# Editing a nanobody against nucleoside 2-deoxyribosyltransferase

A phenylalanine in a loop of the target offers a binder an aromatic surface to lean on, right beside a negatively charged aspartate. The rest of the site is made of neighboring loops and a helix that mixes oily and polar side chains. The target is a nucleoside 2-deoxyribosyltransferase from Nitrobacteraceae, and the binder is a nanobody (VHH). Every structure and every change in binding described here is computed rather than measured.

Target sequence: MSSAVSLRHDDLPTADHFAAKRVVVCGSMAFAAQIRMIKDQLDTLNVRAVVPDDVDGDLKLYDTGSYLAFKKAVSVAHINKIKDPRTYAVLVANFDKNGIYGYVGANTFAEISVAFSSRKKIFLLSEIPPQYADELTAWGAIALNGDIPRLVRMYEQSCRHATAQLRFPQF

Starting nanobody: EVKLVESGGGLVQPGGSLRLSCAASGSISSNSRMGWYRQTPGKQRDLVADIIFGRLPLYGDSVKGRFTISRDNTKNTVYLQMNSLKPEDTAVYYCYGNSGPLGEYWGQGTQVTVSS

This is the structural model for those sequences.
């Protein structure tokens, strides 16, 4: 037993020093409730997860310019989350929709391409949809089909690798 | 074509329990998404619980710890065990499923009433 055991509250920033990695959850706002629930589950498994900051629909009641400005701001904020150096991966919440297994809409695919360009891992919660299969396969997307433990293991390995690099070069 | 049939609703006192069942007729993938929504008068349907890929349960905040979703793939049936029921749980509960080529499918709904 050591005092580093539970990362005492006053030591929490030190523990985050080793595991500064996070997973950004992407997906359609049609699945906002499911995305929130996935984040809660990842939190329980000690995977640092970030979800979109979307504010729903009520902006359509203000004016057209306000909606477009809102949509741009949300998009920029989410893209910046993906590009952040702390981001290890995106997790795409690609539930079945519109007759397609593992549906990925155009907005979500654009976010996946940002993750690819930024050299982040791409996890699909479901399977690779046929519409974007060539790109997603070529970009190395990992279809989890609900295997969250696989994501957790890869996330943990990433955190250990980062820690090891801080210690190895002394030889 | 898939048809969902809910059962197990009814009237129960606060603190009581109910078990909802949703049987799917027809062949559905064991990896399809199935779950439960509920609707109170004057409000939109809220997601209560989801079980994705036949094994991964997701819960809404208001039911976490009290409700348990499970699925029996051999019977094409999903269950919702509801414990420690509160008056706020009063709603029509709808079984829901989504499978790629088969699309969305909904049950007719079953009433759950939690009242003294």
């Amino acid at each position: 037993m050591s005092s580093a055991v539970s990362l005492r509250h006053d030591d929490l920033p030190t523990a985050d020093h080793f595991a500064a990695k996070r997973v950004v959850v992407c997906g359609s706002m049609a699945f906002a409730a499911q995305i929130r629930m996935i984040k809660d589950q990842l939190d329980t498994l000690n995977v640092r997860a970030v979800v979109p900051d979307d504010v729903d629909g009520d902006l359509k009641l203000y004016d057209t310019g306000s909606y477009l400005a809102f949509k741009k701001a949300v998009s920029v904020a989410h893209i910046n989350k993906i590009k952040d150096p702390r981001t290890y991966a995106v997790l795409v919440a690609n539930f079945d929709k519109n007759g397609i297994y593992g549906y990925v809409g155009a907005n979500t695919f654009a976010e996946i391409s940002v993750a690819f360009s930024s050299r982040k891992k791409i996890f699909l919660l479901s399977e690779i949809p046929p519409q974007y299969a060539d790109e997603l396969t070529a970009w190395g997307a990992i279809a989890l089909n609900g295997d969250i433990p696989r994501l957790v293991r890869m996330y943990e390995q990433s955190c250990r690798h980062a820690t090891a690099q801080l210690r190895f070069p002394q030889f | 074509e898939v048809k969902l049939v809910e059962s197990g609703g009814g009237l129960v006192q606060p603190g009581g329990s109910l078990r909802l069942s949703c049987a799917a007729s027809g062949s559905i993938s064991s990896n399809s998404r199935m779950g439960w929504y509920r609707q109170t008068p004057g409000k939109q349907r809220d997601l209560v619980a989801d079980i994705i890929f036949g094994r991964l349960p997701l819960y809404g905040d208001s039911v976490k710890g009290r409700f348990t979703i499970s699925r029996d793939n051999t019977k094409n049936t999903v269950y919702l065990q509801m414990n420690s029921l509160k008056p706020e749980d009063t709603a029509v509960y709808y079984c829901y499923g989504n499978s790629g080529p088969l699309g969305e499918y909904w049950g007719q709904g079953t009433q759950v009433t939690v009242s003294s």

Residues are numbered sequentially along each chain, not by an antibody scheme.

Of the nanobody's three binding loops, CDR2 does most of the initial packing. Its I52 rests on that phenylalanine, target F95, and on target L125, while its L56 meets target I148 and its L58 covers target M37 and I38. CDR3 reaches target D96 and Y101. From the framework, L47 lies against target Q34 and M37, and K64 forms a salt bridge with target D40, which also sits near the like charge of binder D61.

## Trial 1: F53N and G100H

With F53N and G100H, the nanobody likely ranks below the starting design as a binder. In CDR2, F53 spreads its ring over target L125, S126, N145 and G146, and in CDR3 the backbone of G100 hydrogen-bonds to target D96. One edit removes a broad packing surface and the other adds bulk at a close approach. The variant cannot be placed reliably, and neither edit can be blamed alone.

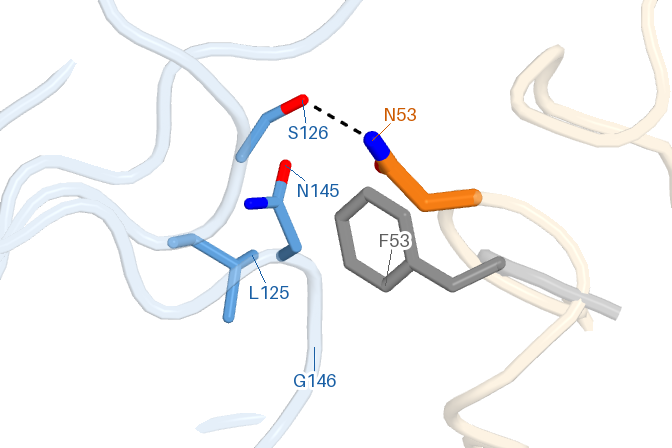
F53N beside target L125, S126, N145 and G146, with the old side chain gray, the new one orange and target residues blue. Dashes in these pictures mark polar contacts in a single prediction; the text follows the consensus of the predictions, so the two can differ.

## Trial 2: P57K and N98I

Here P57K and N98I are examined, and predicted binding is diminished. Binder P57 makes a backbone hydrogen bond to Q41 on the target helix, while binder N98 only grazes target D96. Isoleucine may be a poor neighbor for that carboxylate, but without a trustworthy model of the new complex this is a guess.

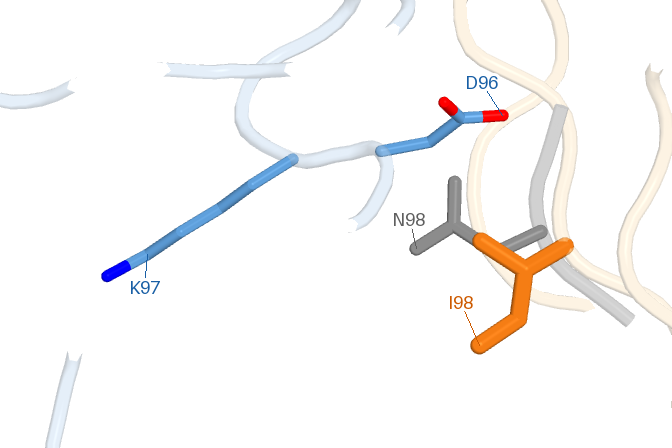
The binder's N98I edit near target D96 and K97.

## Trial 3: P57Q

P57Q has essentially no predicted effect on binding, so the starting design remains the current lead. The bond from binder P57 to target Q41 uses the backbone, which glutamine could also supply. That may explain the tolerance, although the variant's placement is uncertain.

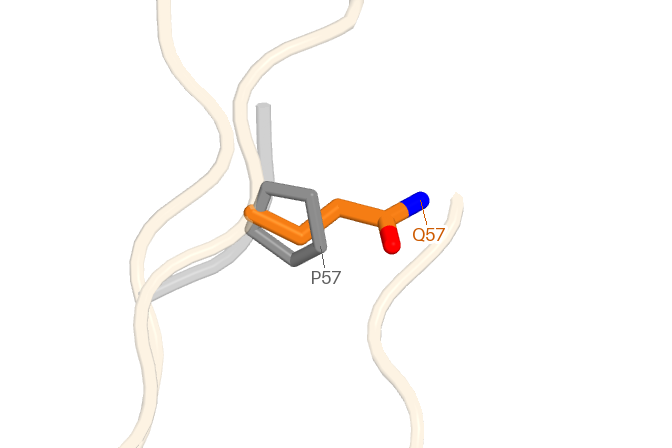
P57Q, with no target residue close enough to be drawn.

## Trial 4: P101N

The binder with P101N is a weaker predicted hit than the current lead. In CDR3, P101 sits against target Y101, a familiar pairing of proline with an aromatic ring. Asparagine would offer less nonpolar surface and loosen the loop, though its actual contacts are unresolved.

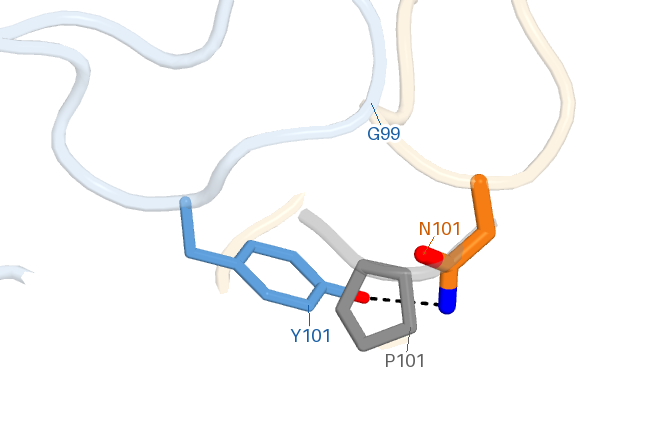
P101N near target G99 and Y101.

## Trial 5: E104K

The bottom line on E104K is poorer predicted binding. Binder E104, in CDR3, has no lasting contact with the target, and the lysine variant finds no convincing position. The contacts do not explain the cost of this charge reversal.

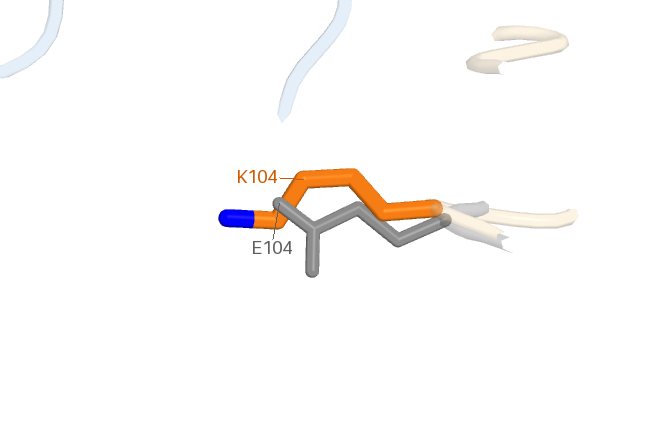
E104K laid onto the earlier design's pose, with no target residue near enough to be drawn.

## Trial 6: F53G, P57Q and P101L

With F53G, P57Q and P101L, the binder likely ranks below the current lead. Glycine removes the ring that covers target L125, S126, N145 and G146, and leucine replaces the proline against target Y101. No dependable complex emerges. Since P57Q alone is about neutral, suspicion falls on the other two edits.

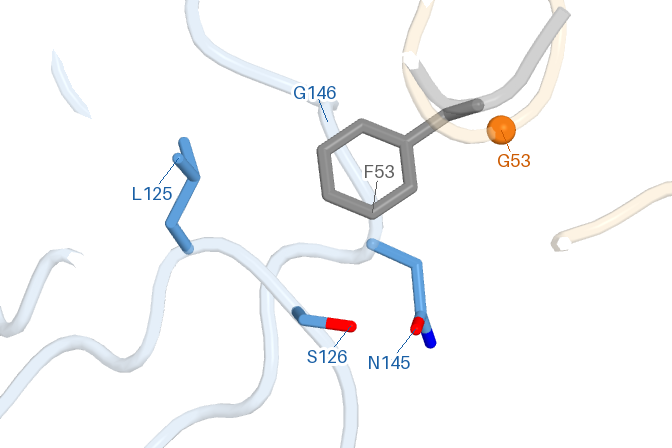
F53G beside target L125, S126, N145 and G146.

## Trial 7: N31R

Here N31R is examined, and predicted binding is enhanced. In CDR1, N31 makes no consistent contact. Arginine forms a salt bridge with target D96, lies against target Y101 and hydrogen-bonds to target S126. Its length and positive charge probably let it engage an acidic patch that asparagine cannot reach. N31R is carried forward.

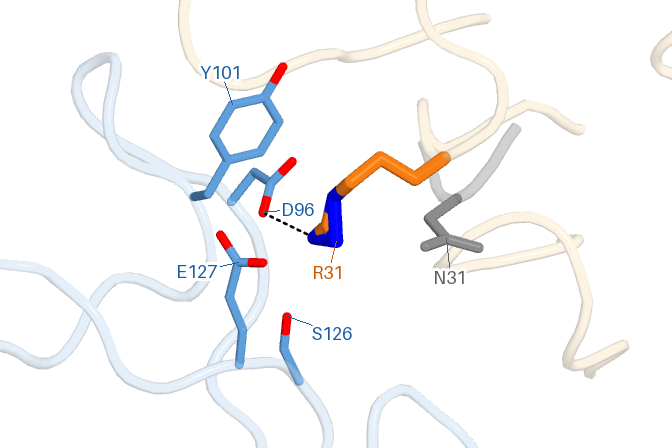
N31R among target D96, Y101, S126 and E127.

## Trial 8: I52M, R55L and G100Y

Together, I52M, R55L and G100Y are predicted to be strongly unfavorable. In the current lead, I52 rests on target F95 and L125, R55 hydrogen-bonds to the backbone of target L144 and N145, and G100 bonds to target D96. Leucine cannot donate arginine's side-chain hydrogen bonds, and tyrosine needs far more room than glycine. Either could matter, but the variant has no reliable placement to show which.

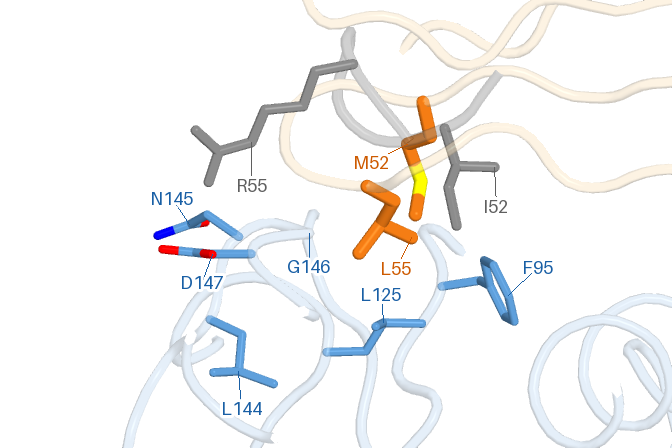
R55L and I52M laid onto the earlier design's pose, with target F95, L125, L144, N145, G146 and D147.

## Trial 9: F53N and P57Q

The binder with F53N and P57Q is a stronger predicted hit, and it becomes the current lead. Binder N53 trades the ring's broad packing for a hydrogen bond to target S126 while staying against target N145. Binder Q57 makes a backbone hydrogen bond to target Q41, which the proline by this stage only brushes.

The neighbors shift too. Binder R55 gives up its bond to the backbone of target N145, settles on target G146 and pairs with target D147, while binder R31 loses its bonds to target D96 and S126. Both edits appear in earlier variants that bring no gain, so their value probably depends on the surrounding sequence.

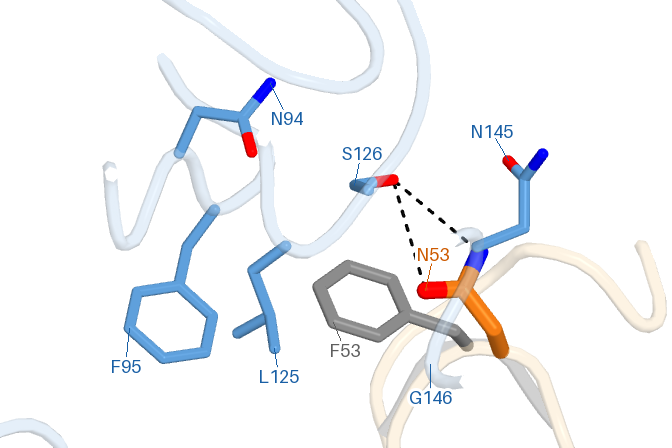
F53N with target N94, F95, L125, S126, N145 and G146.

## Trial 10: R33K, Y59K and P101G

The bottom line on R33K, Y59K and P101G is much poorer predicted binding. Binder R33 leans on target F95, binder Y59 skims target M37, and binder P101 meets target Y101. Glycine in place of proline plausibly costs both packing and loop stiffness, but the new arrangement is unclear and the three effects cannot be separated.

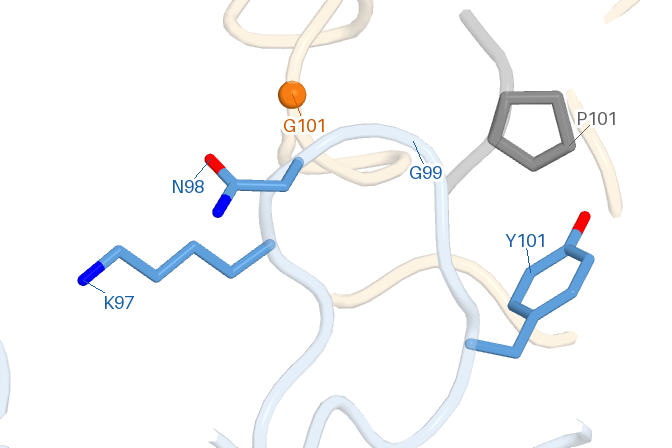
P101G laid onto the earlier design's pose, with target K97, N98, G99 and Y101.

## Trial 11: R33E

With R33E, the binder likely ranks above the current lead, and the edit is kept. Like arginine, this CDR1 glutamate rests on target F95, but it also hydrogen-bonds to target Q34. It seems to suit the spot by offering methylene groups to the ring and an acceptor to the amide. Elsewhere, binder R31 gains a hydrogen bond to target N145 and binder I52 regains target L125, while binder D50 loses its bond to target Q34 and binder L58 stops packing there.

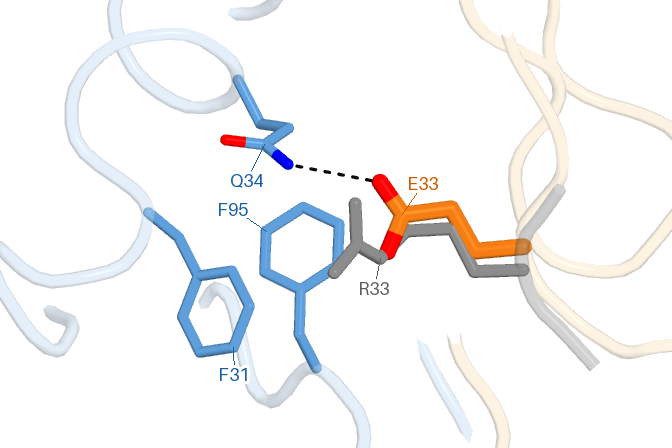
R33E beside target F31, Q34 and F95.

## Trial 12: R31N

Here the reversion R31N is examined, and predicted binding is diminished. By now binder R31 forms a salt bridge with target E127 and a hydrogen bond with target N145, whereas asparagine hardly reaches E127. Binder S29, S32 and N53 pick up contacts with target Y101, D96 and G146, respectively, but these apparently do not compensate. Arginine stays, favored even though its acidic partner has changed.

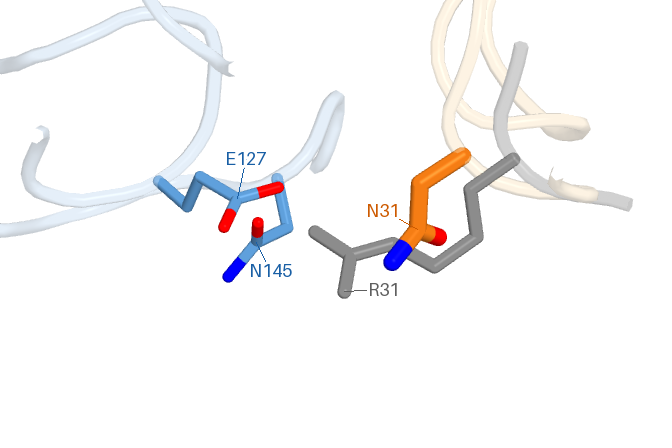
R31N near target E127 and N145.

## Trial 13: I52Y, L58I and S99L

I52Y, L58I and S99L are strongly unfavorable in the prediction. Binder I52 fits against target F95 and L125, binder L58 covers target M37, I38 and Q41, and binder S99 lightly meets target D96 and Y101. A larger ring or a relocated branch could spoil close packing even with the hydrophobic character retained. The variant's geometry is too uncertain to confirm this.

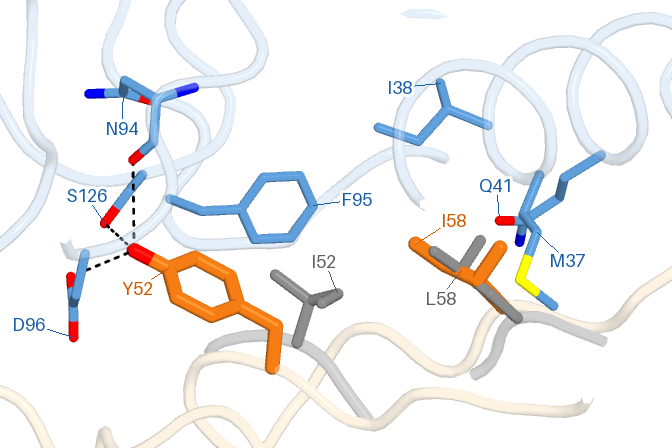
I52Y and L58I with target M37, I38, Q41, N94, F95, D96 and S126.

## Trial 14: Q57P, N98A and P101R

The binder with Q57P, N98A and P101R is a far weaker predicted hit than the current lead. Before the edits, binder Q57 bonds to target Q41, binder N98 bonds to the backbone of target D96, and binder P101 rests on target Y101. Alanine cannot keep the side-chain bond, and proline may restrict the CDR2 backbone. With no credible placement for the variant, each edit's share is unknown.

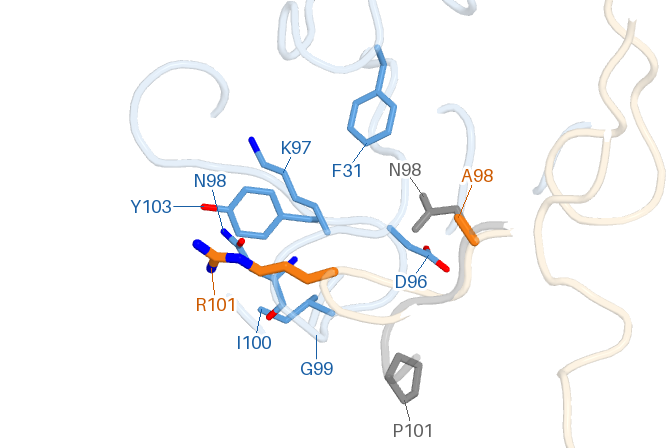
The binder's P101R and N98A laid onto the earlier design's pose, with target F31, D96, K97, N98, G99, I100 and Y103.

## Trial 15: G100H

The bottom line on G100H is much poorer predicted binding. The backbone of binder G100 hydrogen-bonds to target D96 and G99. Histidine bonds to the backbone of target G99 and lies against target G99, I100 and Y101, and binder N98 gains packing on target D96. However, glycine's bond to D96 is gone, and binder P101 comes off target Y101. Those losses may outweigh the gains, so added contact is no guarantee of a better design.

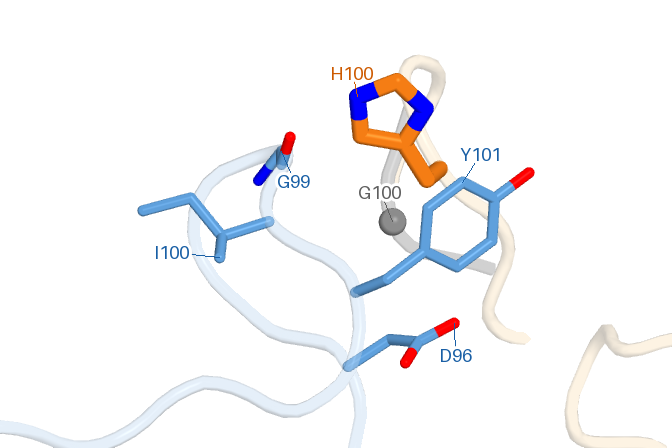
G100H against target D96, G99, I100 and Y101.

## Trial 16: G100H, P101E and E104K

With G100H, P101E and E104K, the binder likely ranks above the current lead, and all three edits are carried forward. Binder H100 lacks glycine's bond to target D96, but keeps the backbone-to-backbone bond with target G99 and nestles against target D96, G99, I100 and Y101. Binder E101 makes no stable contact, unlike the proline it replaces.

Where E104 had no steady partner, binder K104 hydrogen-bonds to the backbone of target A30 and lies along target F31. Binder N98 also gains contact with that ring, and binder Y96 bonds to target Q34.

G100H alone is harmful in the same background, as is E104K in the starting design. Perhaps removing the proline lets CDR3 rearrange to seat both side chains, but no variant isolates P101E.

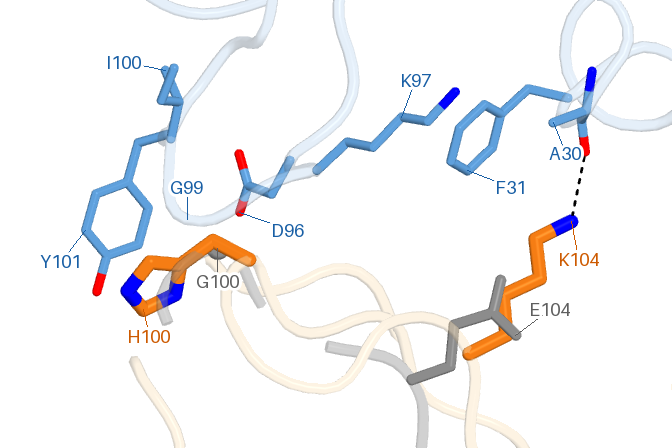
G100H and E104K with target A30, F31, D96, K97, G99, I100 and Y101.

## Trial 17: L58R and Y96Q

Here L58R and Y96Q are examined, and predicted binding is greatly diminished. Binder L58 covers target M37, I38 and Q41, and binder Y96 hydrogen-bonds to target Q34. Arginine would bring charge onto a largely oily patch, and glutamine may be too short to replace tyrosine. Both ideas are inferences, since the variant settles into no clear binding mode.

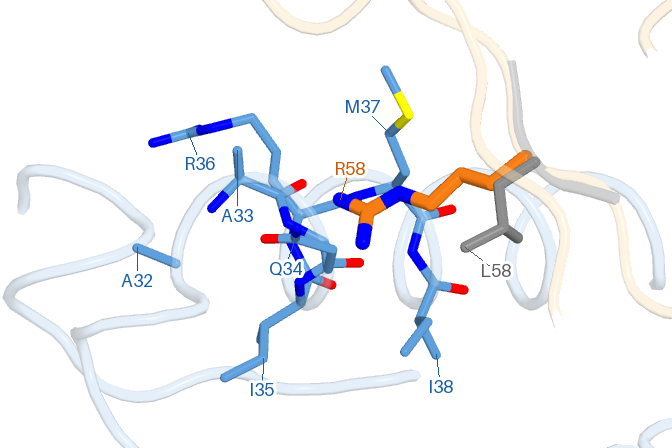
L58R laid onto the earlier design's pose, with target A32, A33, Q34, I35, R36, M37 and I38.

## Trial 18: S29G, D50Q and N53W

S29G, D50Q and N53W are predicted to be strongly unfavorable. Binder position 29 loses a faint contact with target Y101, and binder position 50 grazes target Q34 before and after. Binder W53 extends its packing to target F95 and L125 but loses asparagine's hydrogen bond to target S126.

Although binder L56 gains target L125, binder E33 loses target Q34 and F95, and binder L47 leaves target A33. The bulky indole may be shifting the nanobody, though the other edits could contribute.

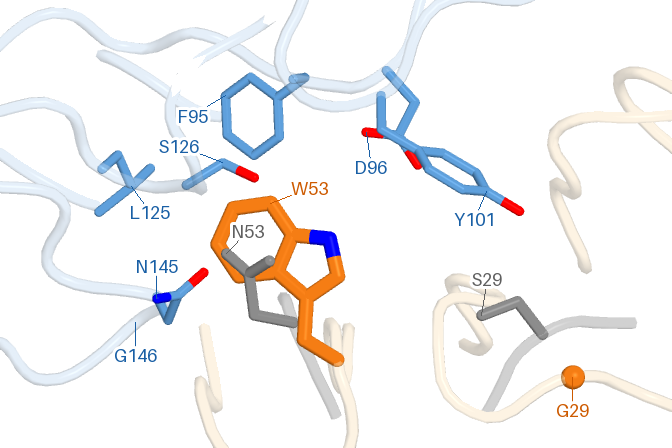
N53W and S29G with target F95, D96, Y101, L125, S126, N145 and G146.

## The resulting design

The best design is the one from trial 16, carrying N31R, R33E, F53N, P57Q, G100H, P101E and E104K. It is predicted to bind far better than the starting nanobody, and its interface is modelled with confidence.

Final sequence: EVKLVESGGGLVQPGGSLRLSCAASGSISSRSEMGWYRQTPGKQRDLVADIINGRLQLYGDSVKGRFTISRDNTKNTVYLQMNSLKPEDTAVYYCYGNSHELGKYWGQGTQVTVSS

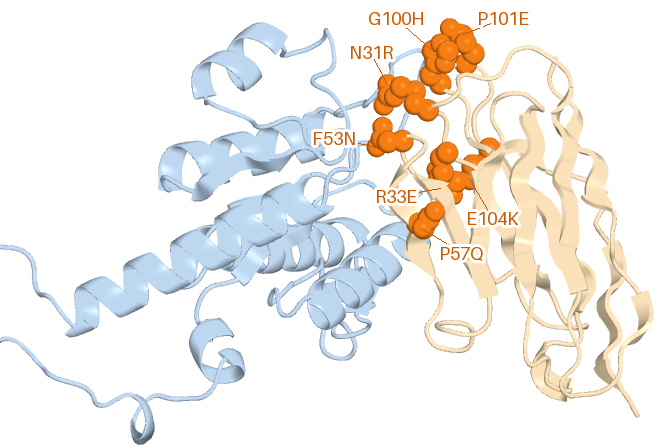
The whole final complex, with the target pale blue, the binder pale orange and the side chains that differ from the start as orange spheres.

## What this target wants from a binder

The predictions favor aliphatic side chains on the target's oily patches: binder L47 and L58 on the helix around target M37, binder I52 on target F95 and L125, and binder L56 on target I148.

Around these, they favor polar groups with suitable reach. Binder E33 touches target F95 while bonding to target Q34, which binder Y96 also engages. Binder N53, introduced together with Q57, bonds to target S126, and binder R55 lies over target G146 and D147. Arginine beats asparagine at binder position 31 in both comparisons, although it is not among the final model's main contacts.

In CDR3, the predictions favor H100, E101 and K104 as a set, with the histidine on the target loop from D96 to Y101 and the lysine on target F31, alongside binder N98.

They disfavor adding bulk at binder position 100 without accompanying loop changes. Variants that alter binder I52 or L58, or place tryptophan at binder position 53, also fare much worse, though always in company with other edits. Because the same edit can appear in both better and worse designs, each preference is best applied together with the neighbors that support it.